# Side-chain replacements in a nanobody directed at an ArsR family regulator

A cysteine on a helix marks this site on the ArsR family transcriptional regulator of Oceanicella actignis. Beside it lie a methionine, glutamates and a tryptophan from a strand. The binder is a 120-residue nanobody (VHH), numbered sequentially along its chain rather than by an antibody scheme. All structures and outcomes here are computed for the binding interface, not measured.

Target sequence: MDLAEFLAALADPVRLGALRIVWSDGEHCVCELMERLGASQSRMSRHMKVLRQAGVVLDRRDRQWVRYRRNPDLSPELTAIVEAVLRAGPAAEDARALAQAKGARAGAQTGVEGGAAR

Starting nanobody: QVQLQESGGGLVQPGGSLRLSCAASGSISDLLLVGWYRQAPGKQREQVATIFRSGMTDYADSVKGRFTISRDNAKNTVYLQMNSLKPEDTAVYYCNAMRLYPRGRYDMSWGQGTQVTVSS

Modelled complex:
């Protein structure tokens, strides 16, 4: 994967918020990511697939829920990029607010399919 | 660990409605989520609907627009309103709750299940 593709994988408020959560210790259930970032399971799965394909996170199925953790085998150079991006960006709570604002605009005003379901 | 008891299952004709209740033995307001799962004979248990501590909801595609999850924190109860029921909705429905601890550890509780049968 070239550097431009790697940077593109990080260039999304939801993915940055998710990555900030996952970059801490331990494993994180997709359910935790959904709650903290205000995103549906399908939206989180699509975003986490992008991060996994970039090699930034690893996944593991645990019964009904997928769990995510940082990839310890990411190169030192790419790890330094991720860590610098996370230091520069907003906290996970701010990322949740951004993700919820995007979802609310997308769902609240269309109404065409029977309402603003979310 | 919280204890969960489901109620409201039964036999209903296609197109009918049922409301399932999940009563918790303790406070539900600080659980990460409370949700409904179902398992039909010979199939894996699948998520139906989840309500999160924040109030956000998530639904399986097969039930969107027909099922509504809600909660009453004062009564420590979560509800699943099931409308426009189809034979494919026939299953045992389980209530589930998750408490999240630091460093991504969690604790899960399951109810014993309530049968929903949709048949003419």
């Amino acid at each position: 994967m070239d550097l431009a593709e790697f940077l593109a994988a990080l260039a999304d408020p939801v993915r940055l918020g998710a990555l900030r959560i996952v970059w801490s210790d331990g494993e994180h259930c997709v359910c935790e990511l959904m709650e903290r970032l205000g995103a549906s399971q399908s939206r989180m799965s699509r975003h986490m697939k992008v991060l996994r394909q970039a090699g930034v996170v690893l996944d593991r199925r645990d019964r009904q829920w997928v769990r995510y953790r940082r990839n310890p085998d990411l190169s030192p150079e790419l790890t330094a990029i991720v860590e610098a991006v996370l230091r520069a960006g907003p906290a996970a709570e701010d990322a949740r607010a951004l993700a919820q604002a995007k979802g609310a605009r997308a769902g609240a005003q269309t109404g065409v399919e029977g309402g603003a379901a979310r | 660990q919280v204890q969960l008891q489901e109620s409201g299952g039964g036999l209903v004709q296609p197109g009918g409605s049922l409301r399932l209740s999940c009563a918790a033995s303790g406070s539900i307001s600080d659980l990460l989520l409370v949700g409904w799962y179902r398992q039909a004979p010979g199939k894996q248990r699948e998520q139906v609907a989840t309500i999160f501590r924040s109030g956000m909801t998530d639904y399986a595609d097969s039930v969107k627009g027909r099922f509504t999850i809600s909660r009453d924190n004062a009564k420590n109860t979560v509800y699943l309103q099931m409308n426009s029921l189809k034979p494919e909705d026939t299953a045992v429905y389980y209530c589930n709750a998750m408490r999240l601890y630091p460093r991504g550890r969690y604790d899960m509780s399951w109810g014993q299940g309530t049968q929903v049968t949709v048949s003419s």

Initially, the binder's CDR1 and CDR2 cover the target's C31, M34 and E35, while CDR3 extends toward Q64, W65 and R67. Each round modifies the current lead, the best design so far.

## Round 1: L32F

With L32F in CDR1, the target is predicted to find the binder a tighter partner. Leucine packs against the target's C31 and E35, and phenylalanine adds E32, suggesting that the ring covers more of the helix. Nearby, binder S54 gains a hydrogen bond to E35 as binder R53 loses its salt bridge to it. This variant becomes the current lead.

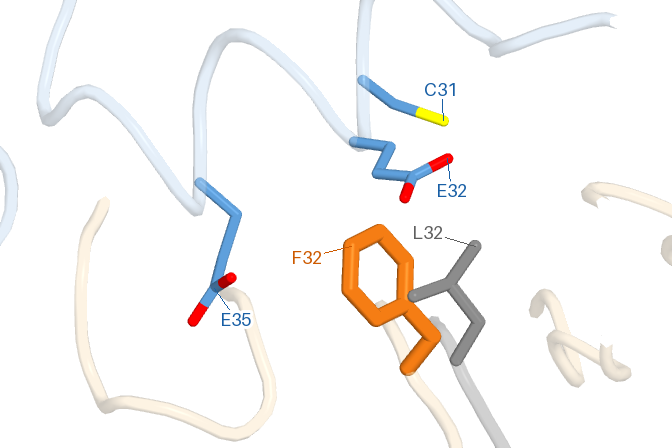
L32F beside target C31, E32 and E35, with the old side chain gray, the new one orange and target residues blue. Each close-up shows one of several predicted models, with close polar atoms joined by dashes; only those that persist from model to model count as bonds in the text.

## Round 2: S54A

S54A in CDR2 is strongly unfavorable for predicted binding. Serine touches and hydrogen-bonds to the target's E35, whereas the alanine variant cannot be placed reliably on the target. The acid may need a polar neighbor here.

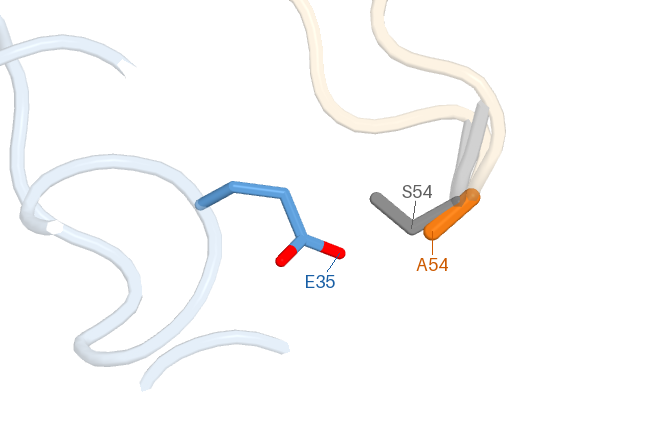
S54A near target E35, with the variant laid onto the earlier pose.

## Round 3: S54D

The S54D variant is predicted to bind far less tightly than the current lead. No dependable complex emerges. Aspartate replaces a hydrogen-bond donor with a negative charge, which the target's E35 would plausibly repel.

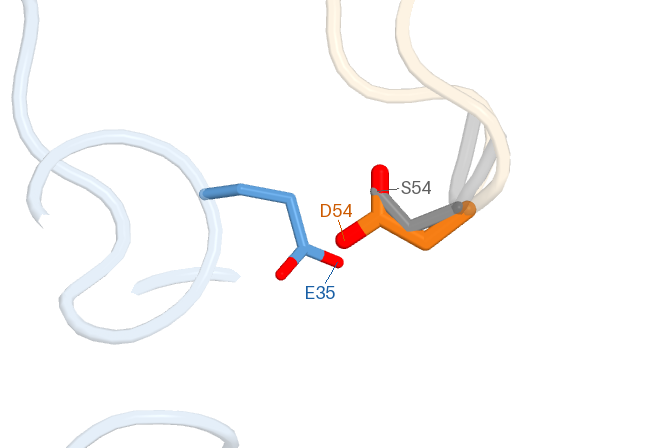
S54D near target E35, with the variant superposed on the earlier pose.

## Round 4: D58E

Between D58E and the current lead, the lead has a large predicted advantage. The CDR2 aspartate rests against the target's M34 and hydrogen-bonds to the backbone of Q41. Glutamate keeps the charge but leaves the binding mode uncertain, so side-chain length probably matters.

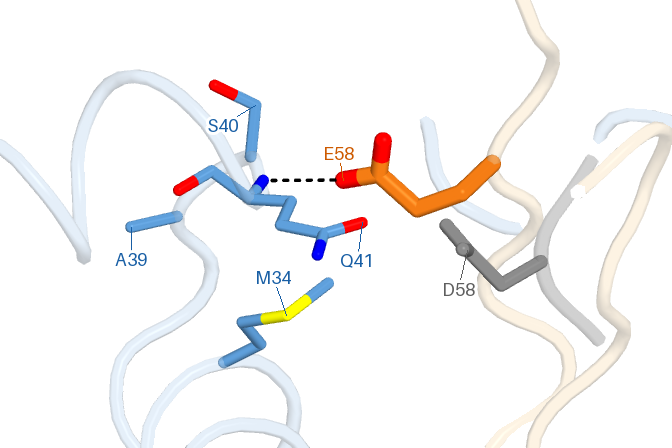
D58E with target M34, A39, S40 and Q41.

## Round 5: M56T

With M56T in CDR2, modelled binding deteriorates sharply. Methionine lies across the target's M34, G38 and A39, and the variant finds no convincing placement. Short, branched threonine presumably cannot cover this nonpolar patch as a flexible chain does.

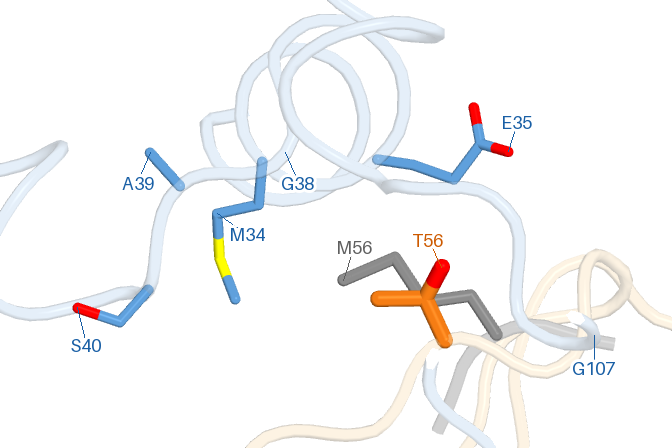
M56T with target M34, E35, G38, A39 and S40.

## Round 6: F52W, S54T and R103G

If F52W, S54T and R103G are introduced together, the binder is expected to be a much looser partner. In CDR2, F52 packs against the target's C31, M34 and E35, and S54 bonds to E35; R103 in CDR3 only grazes E27. The variant's orientation is unresolved. Crowding at the helix is possible, but no single replacement can be blamed.

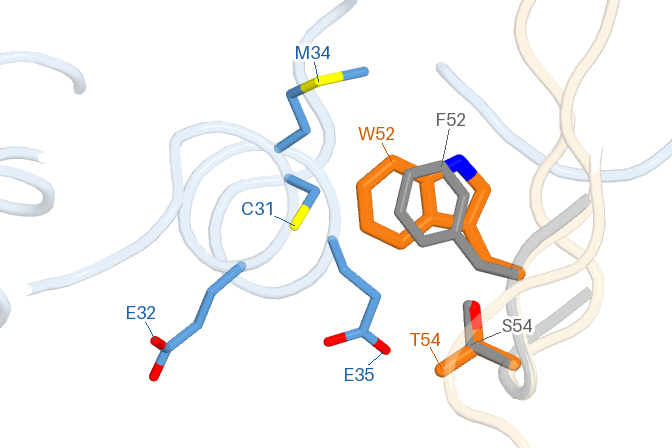
F52W and S54T near target C31, E32, M34 and E35, with the variant laid onto the earlier pose.

## Round 7: F52G

F52G alone is computed to be highly unfavorable. Glycine removes the ring that spans the target's C31, M34 and E35, and no credible complex remains. That packing appears central to the interface.

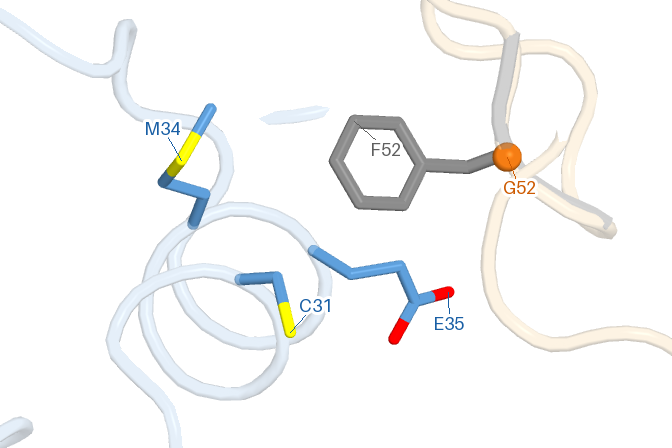
F52G near target C31, M34 and E35, with the variant overlaid on the earlier pose.

## Round 8: M56V, D58N and Y106Q

The variant carrying M56V, D58N and Y106Q binds much more weakly in the prediction. In the lead, Y106 of CDR3 hydrogen-bonds to the target's D62 and R63 and packs against R63, W65 and R67. Its ring is lost together with the length of M56 and the charge of D58. The variant docks ambiguously, and these effects cannot be separated.

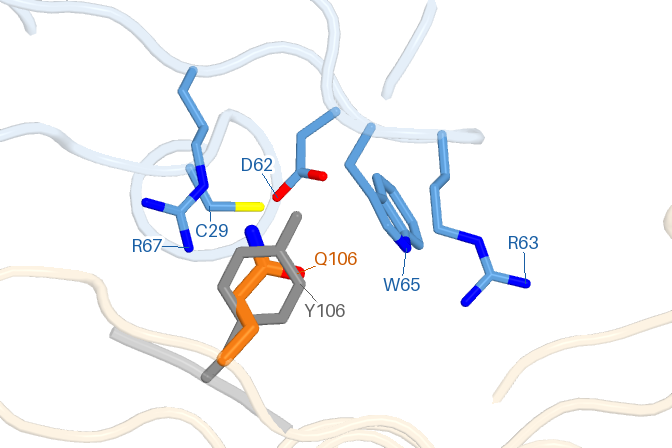
Y106Q with target C29, D62, R63, W65 and R67.

## Round 9: N96L

Comparing N96L with the current lead, predicted binding favors the lead. The CDR3 asparagine hydrogen-bonds to the target's Q64, while leucine only brushes Q64 and W65. Binder D58 gains contact with S40, and binder S54 stops packing against E35. Leucine seemingly gives up a polar bond for little burial.

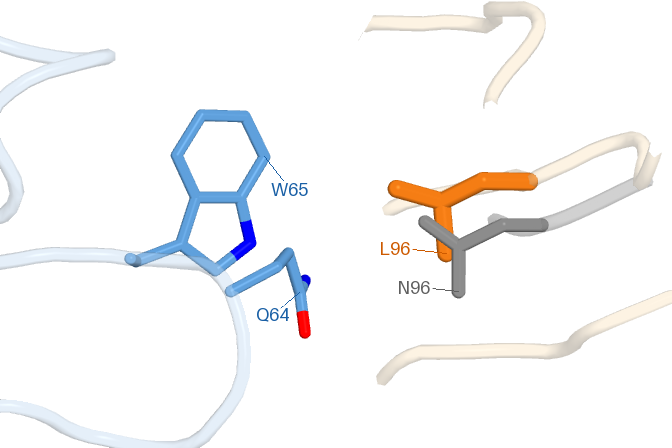
N96L beside target Q64 and W65.

## Round 10: M108D

With M108D in CDR3, predicted binding improves. Methionine merely rests against the target's R63, whereas aspartate forms a salt bridge with it and a hydrogen bond with Q64. Binder D58 also gains contact with S40. A carboxylate evidently suits this polar, basic loop, and M108D joins L32F in the current lead.

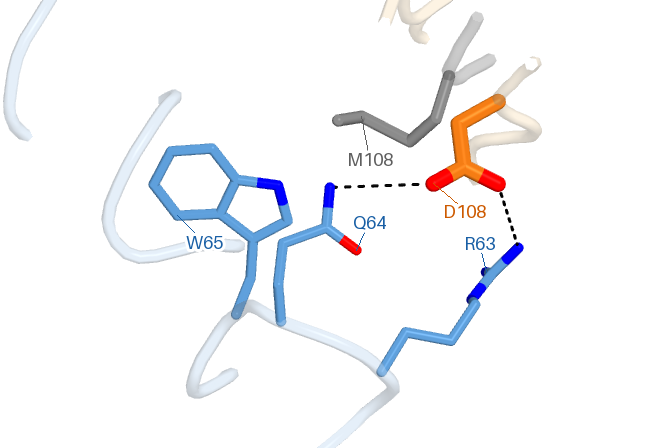
M108D beside target R63, Q64 and W65.

## Round 11: F32Y, D58Q and Y106R

Given F32Y, D58Q and Y106R, the target is predicted to hold the binder far more loosely. The replacements disturb F32 on the target's helix, D58 at the Q41 backbone and Y106 against R63, W65 and R67. No trustworthy arrangement results. A new arginine may be repelled by the target's arginines, though it is not tested alone.

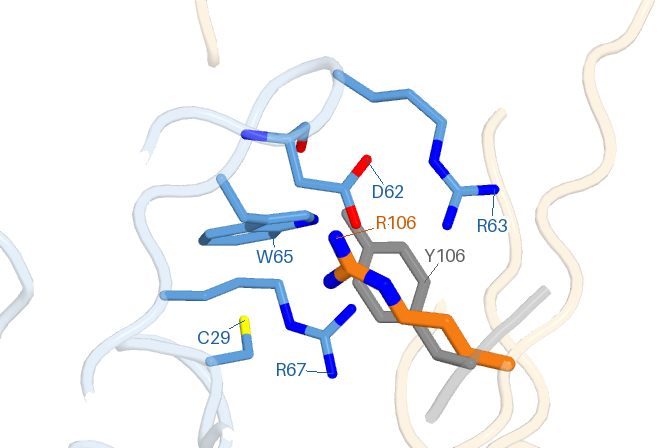
Y106R near target C29, D62, R63, W65 and R67, with the variant laid onto the earlier pose.

## Round 12: R105Q, Y106D and D107L

The CDR3 combination R105Q, Y106D and D107L is markedly unfavorable for modelled binding. R105 and D107 make only glancing contact with the target's R67 and R63, respectively, and the variant has no well-defined position. Loss of the Y106 ring is a likely contributor, but the loop's shape may also change.

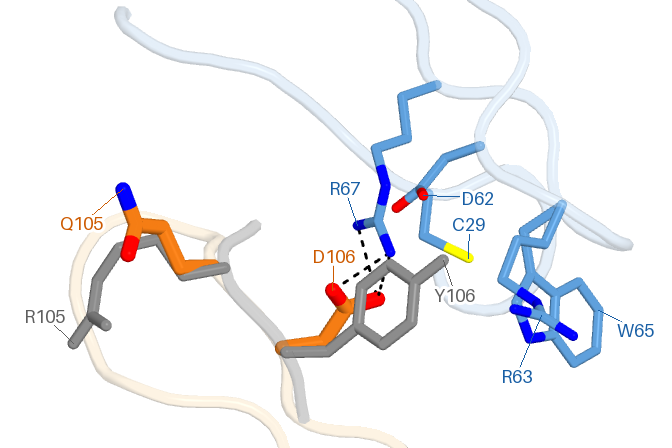
Y106D and R105Q with target C29, D62, R63, W65 and R67.

## Round 13: M56V, R103Y and Y106Q

The M56V, R103Y and Y106Q variant is expected to bind far less tightly than the current lead. Valine gives up the target's M34, G38 and A39 and just skims E35. Tyrosine 103 loses the arginine's salt bridge to D25, and glutamine 106 trades the ring's contacts for a hydrogen bond to R67. Binder L100 leaves E32, and D108 loses its bond to Q64. The penalty may be shared among these losses.

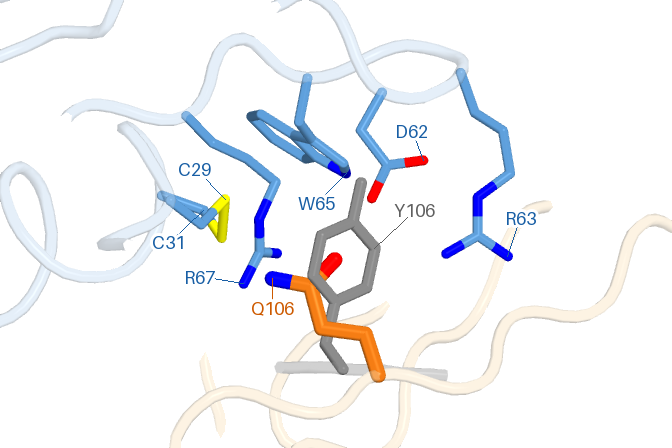
Y106Q with target C29, C31, D62, R63, W65 and R67.

## Round 14: S54N, R99K and G104R

Set against the current lead, the S54N, R99K and G104R variant has the predicted advantage. In CDR3, R104 keeps glycine's backbone hydrogen bond to the target's R67, adds bonds to the backbone of D25 and E27, and packs against H28. N54 touches E35 without serine's hydrogen bond, so that bond is dispensable here. Neither residue at 99 contacts the target consistently.

Binder R53 regains its salt bridge to E35, while R103 loses its bridge to D25 and L100 leaves E32. Arginine's reach into the acidic loop is a plausible source of the gain, but no variant isolates it. All three replacements are carried forward.

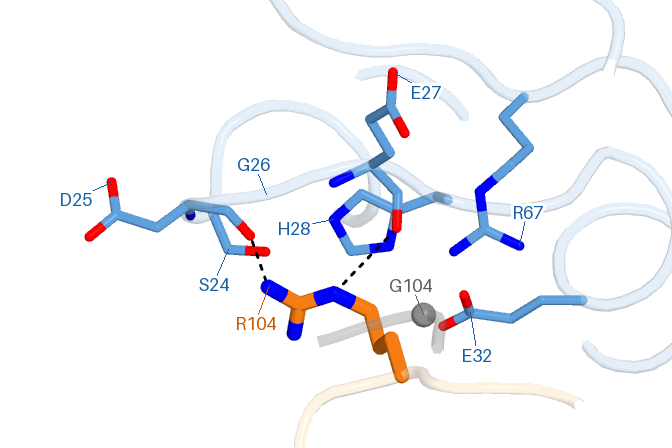
G104R with target S24, D25, G26, E27, H28, E32 and R67.

## Round 15: M56E

With M56E, computed binding falls steeply. Methionine covers the target's M34 and G38, and the glutamate variant cannot be positioned with confidence. Similar length seems insufficient when it brings a charge to a nonpolar patch near E35.

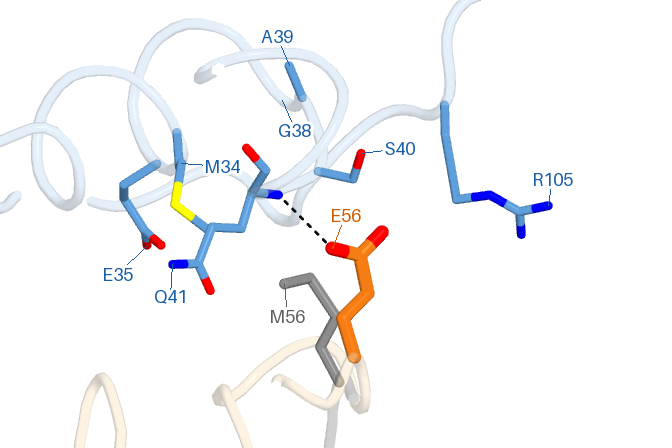
M56E with target M34, E35, G38, A39, S40 and Q41.

## Round 16: L33N

If L33N is built into CDR1, the binder is predicted to be a looser partner. Leucine packs against the target's C31 and W65, both of which asparagine scarcely reaches. A polar amide is probably a poor match for these hydrophobic neighbors, and L33 is retained.

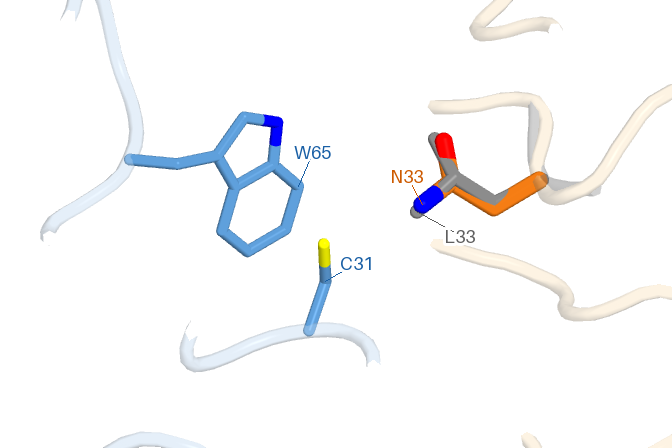
L33N beside target C31 and W65, with the old binder laid onto the new pose.

## The resulting design

The best design carries L32F, S54N, R99K, G104R and M108D. It is predicted to bind far better than the starting nanobody, with moderate confidence in its interface.

Final nanobody: QVQLQESGGGLVQPGGSLRLSCAASGSISDLFLVGWYRQAPGKQREQVATIFRNGMTDYADSVKGRFTISRDNAKNTVYLQMNSLKPEDTAVYYCNAMKLYPRRRYDDSWGQGTQVTVSS

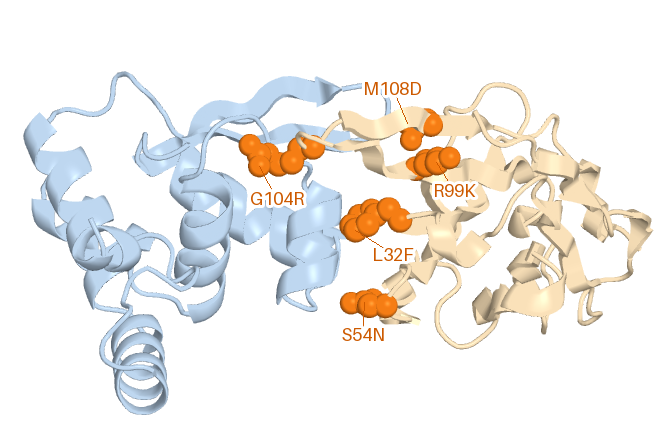
The final complex, with the target pale blue, the binder pale orange and side chains that differ from the start as orange spheres.

## What the target wants from a binder

The predictions favor hydrophobic coverage of the target's C31, M34 and W65. On the binder, this means phenylalanine at 32 and 52, leucine at 33 and flexible methionine at 56, with the untested M98 also contributing contacts. The target's E35 pairs with binder R53 and accepts serine or, within a combined change, asparagine at 54.

Around this core, the models prefer short polar side chains: aspartate at 58 for the target's Q41 backbone, and asparagine at 96 and aspartate at 108 for Q64. The round 10 salt bridge to R63 does not persist in the final model. Arginine at 104 appears to suit the target's D25–H28 loop. Tyrosine is the safer choice at 106, although it is only replaced in combinations and finally retains just a backbone bond to R63.

The predictions argue against acids at 54 or 56, alanine at 54, a shorter side chain at 56, a longer one at 58, removal of the ring at 52, a polar residue at 33 and a nonpolar one at 96.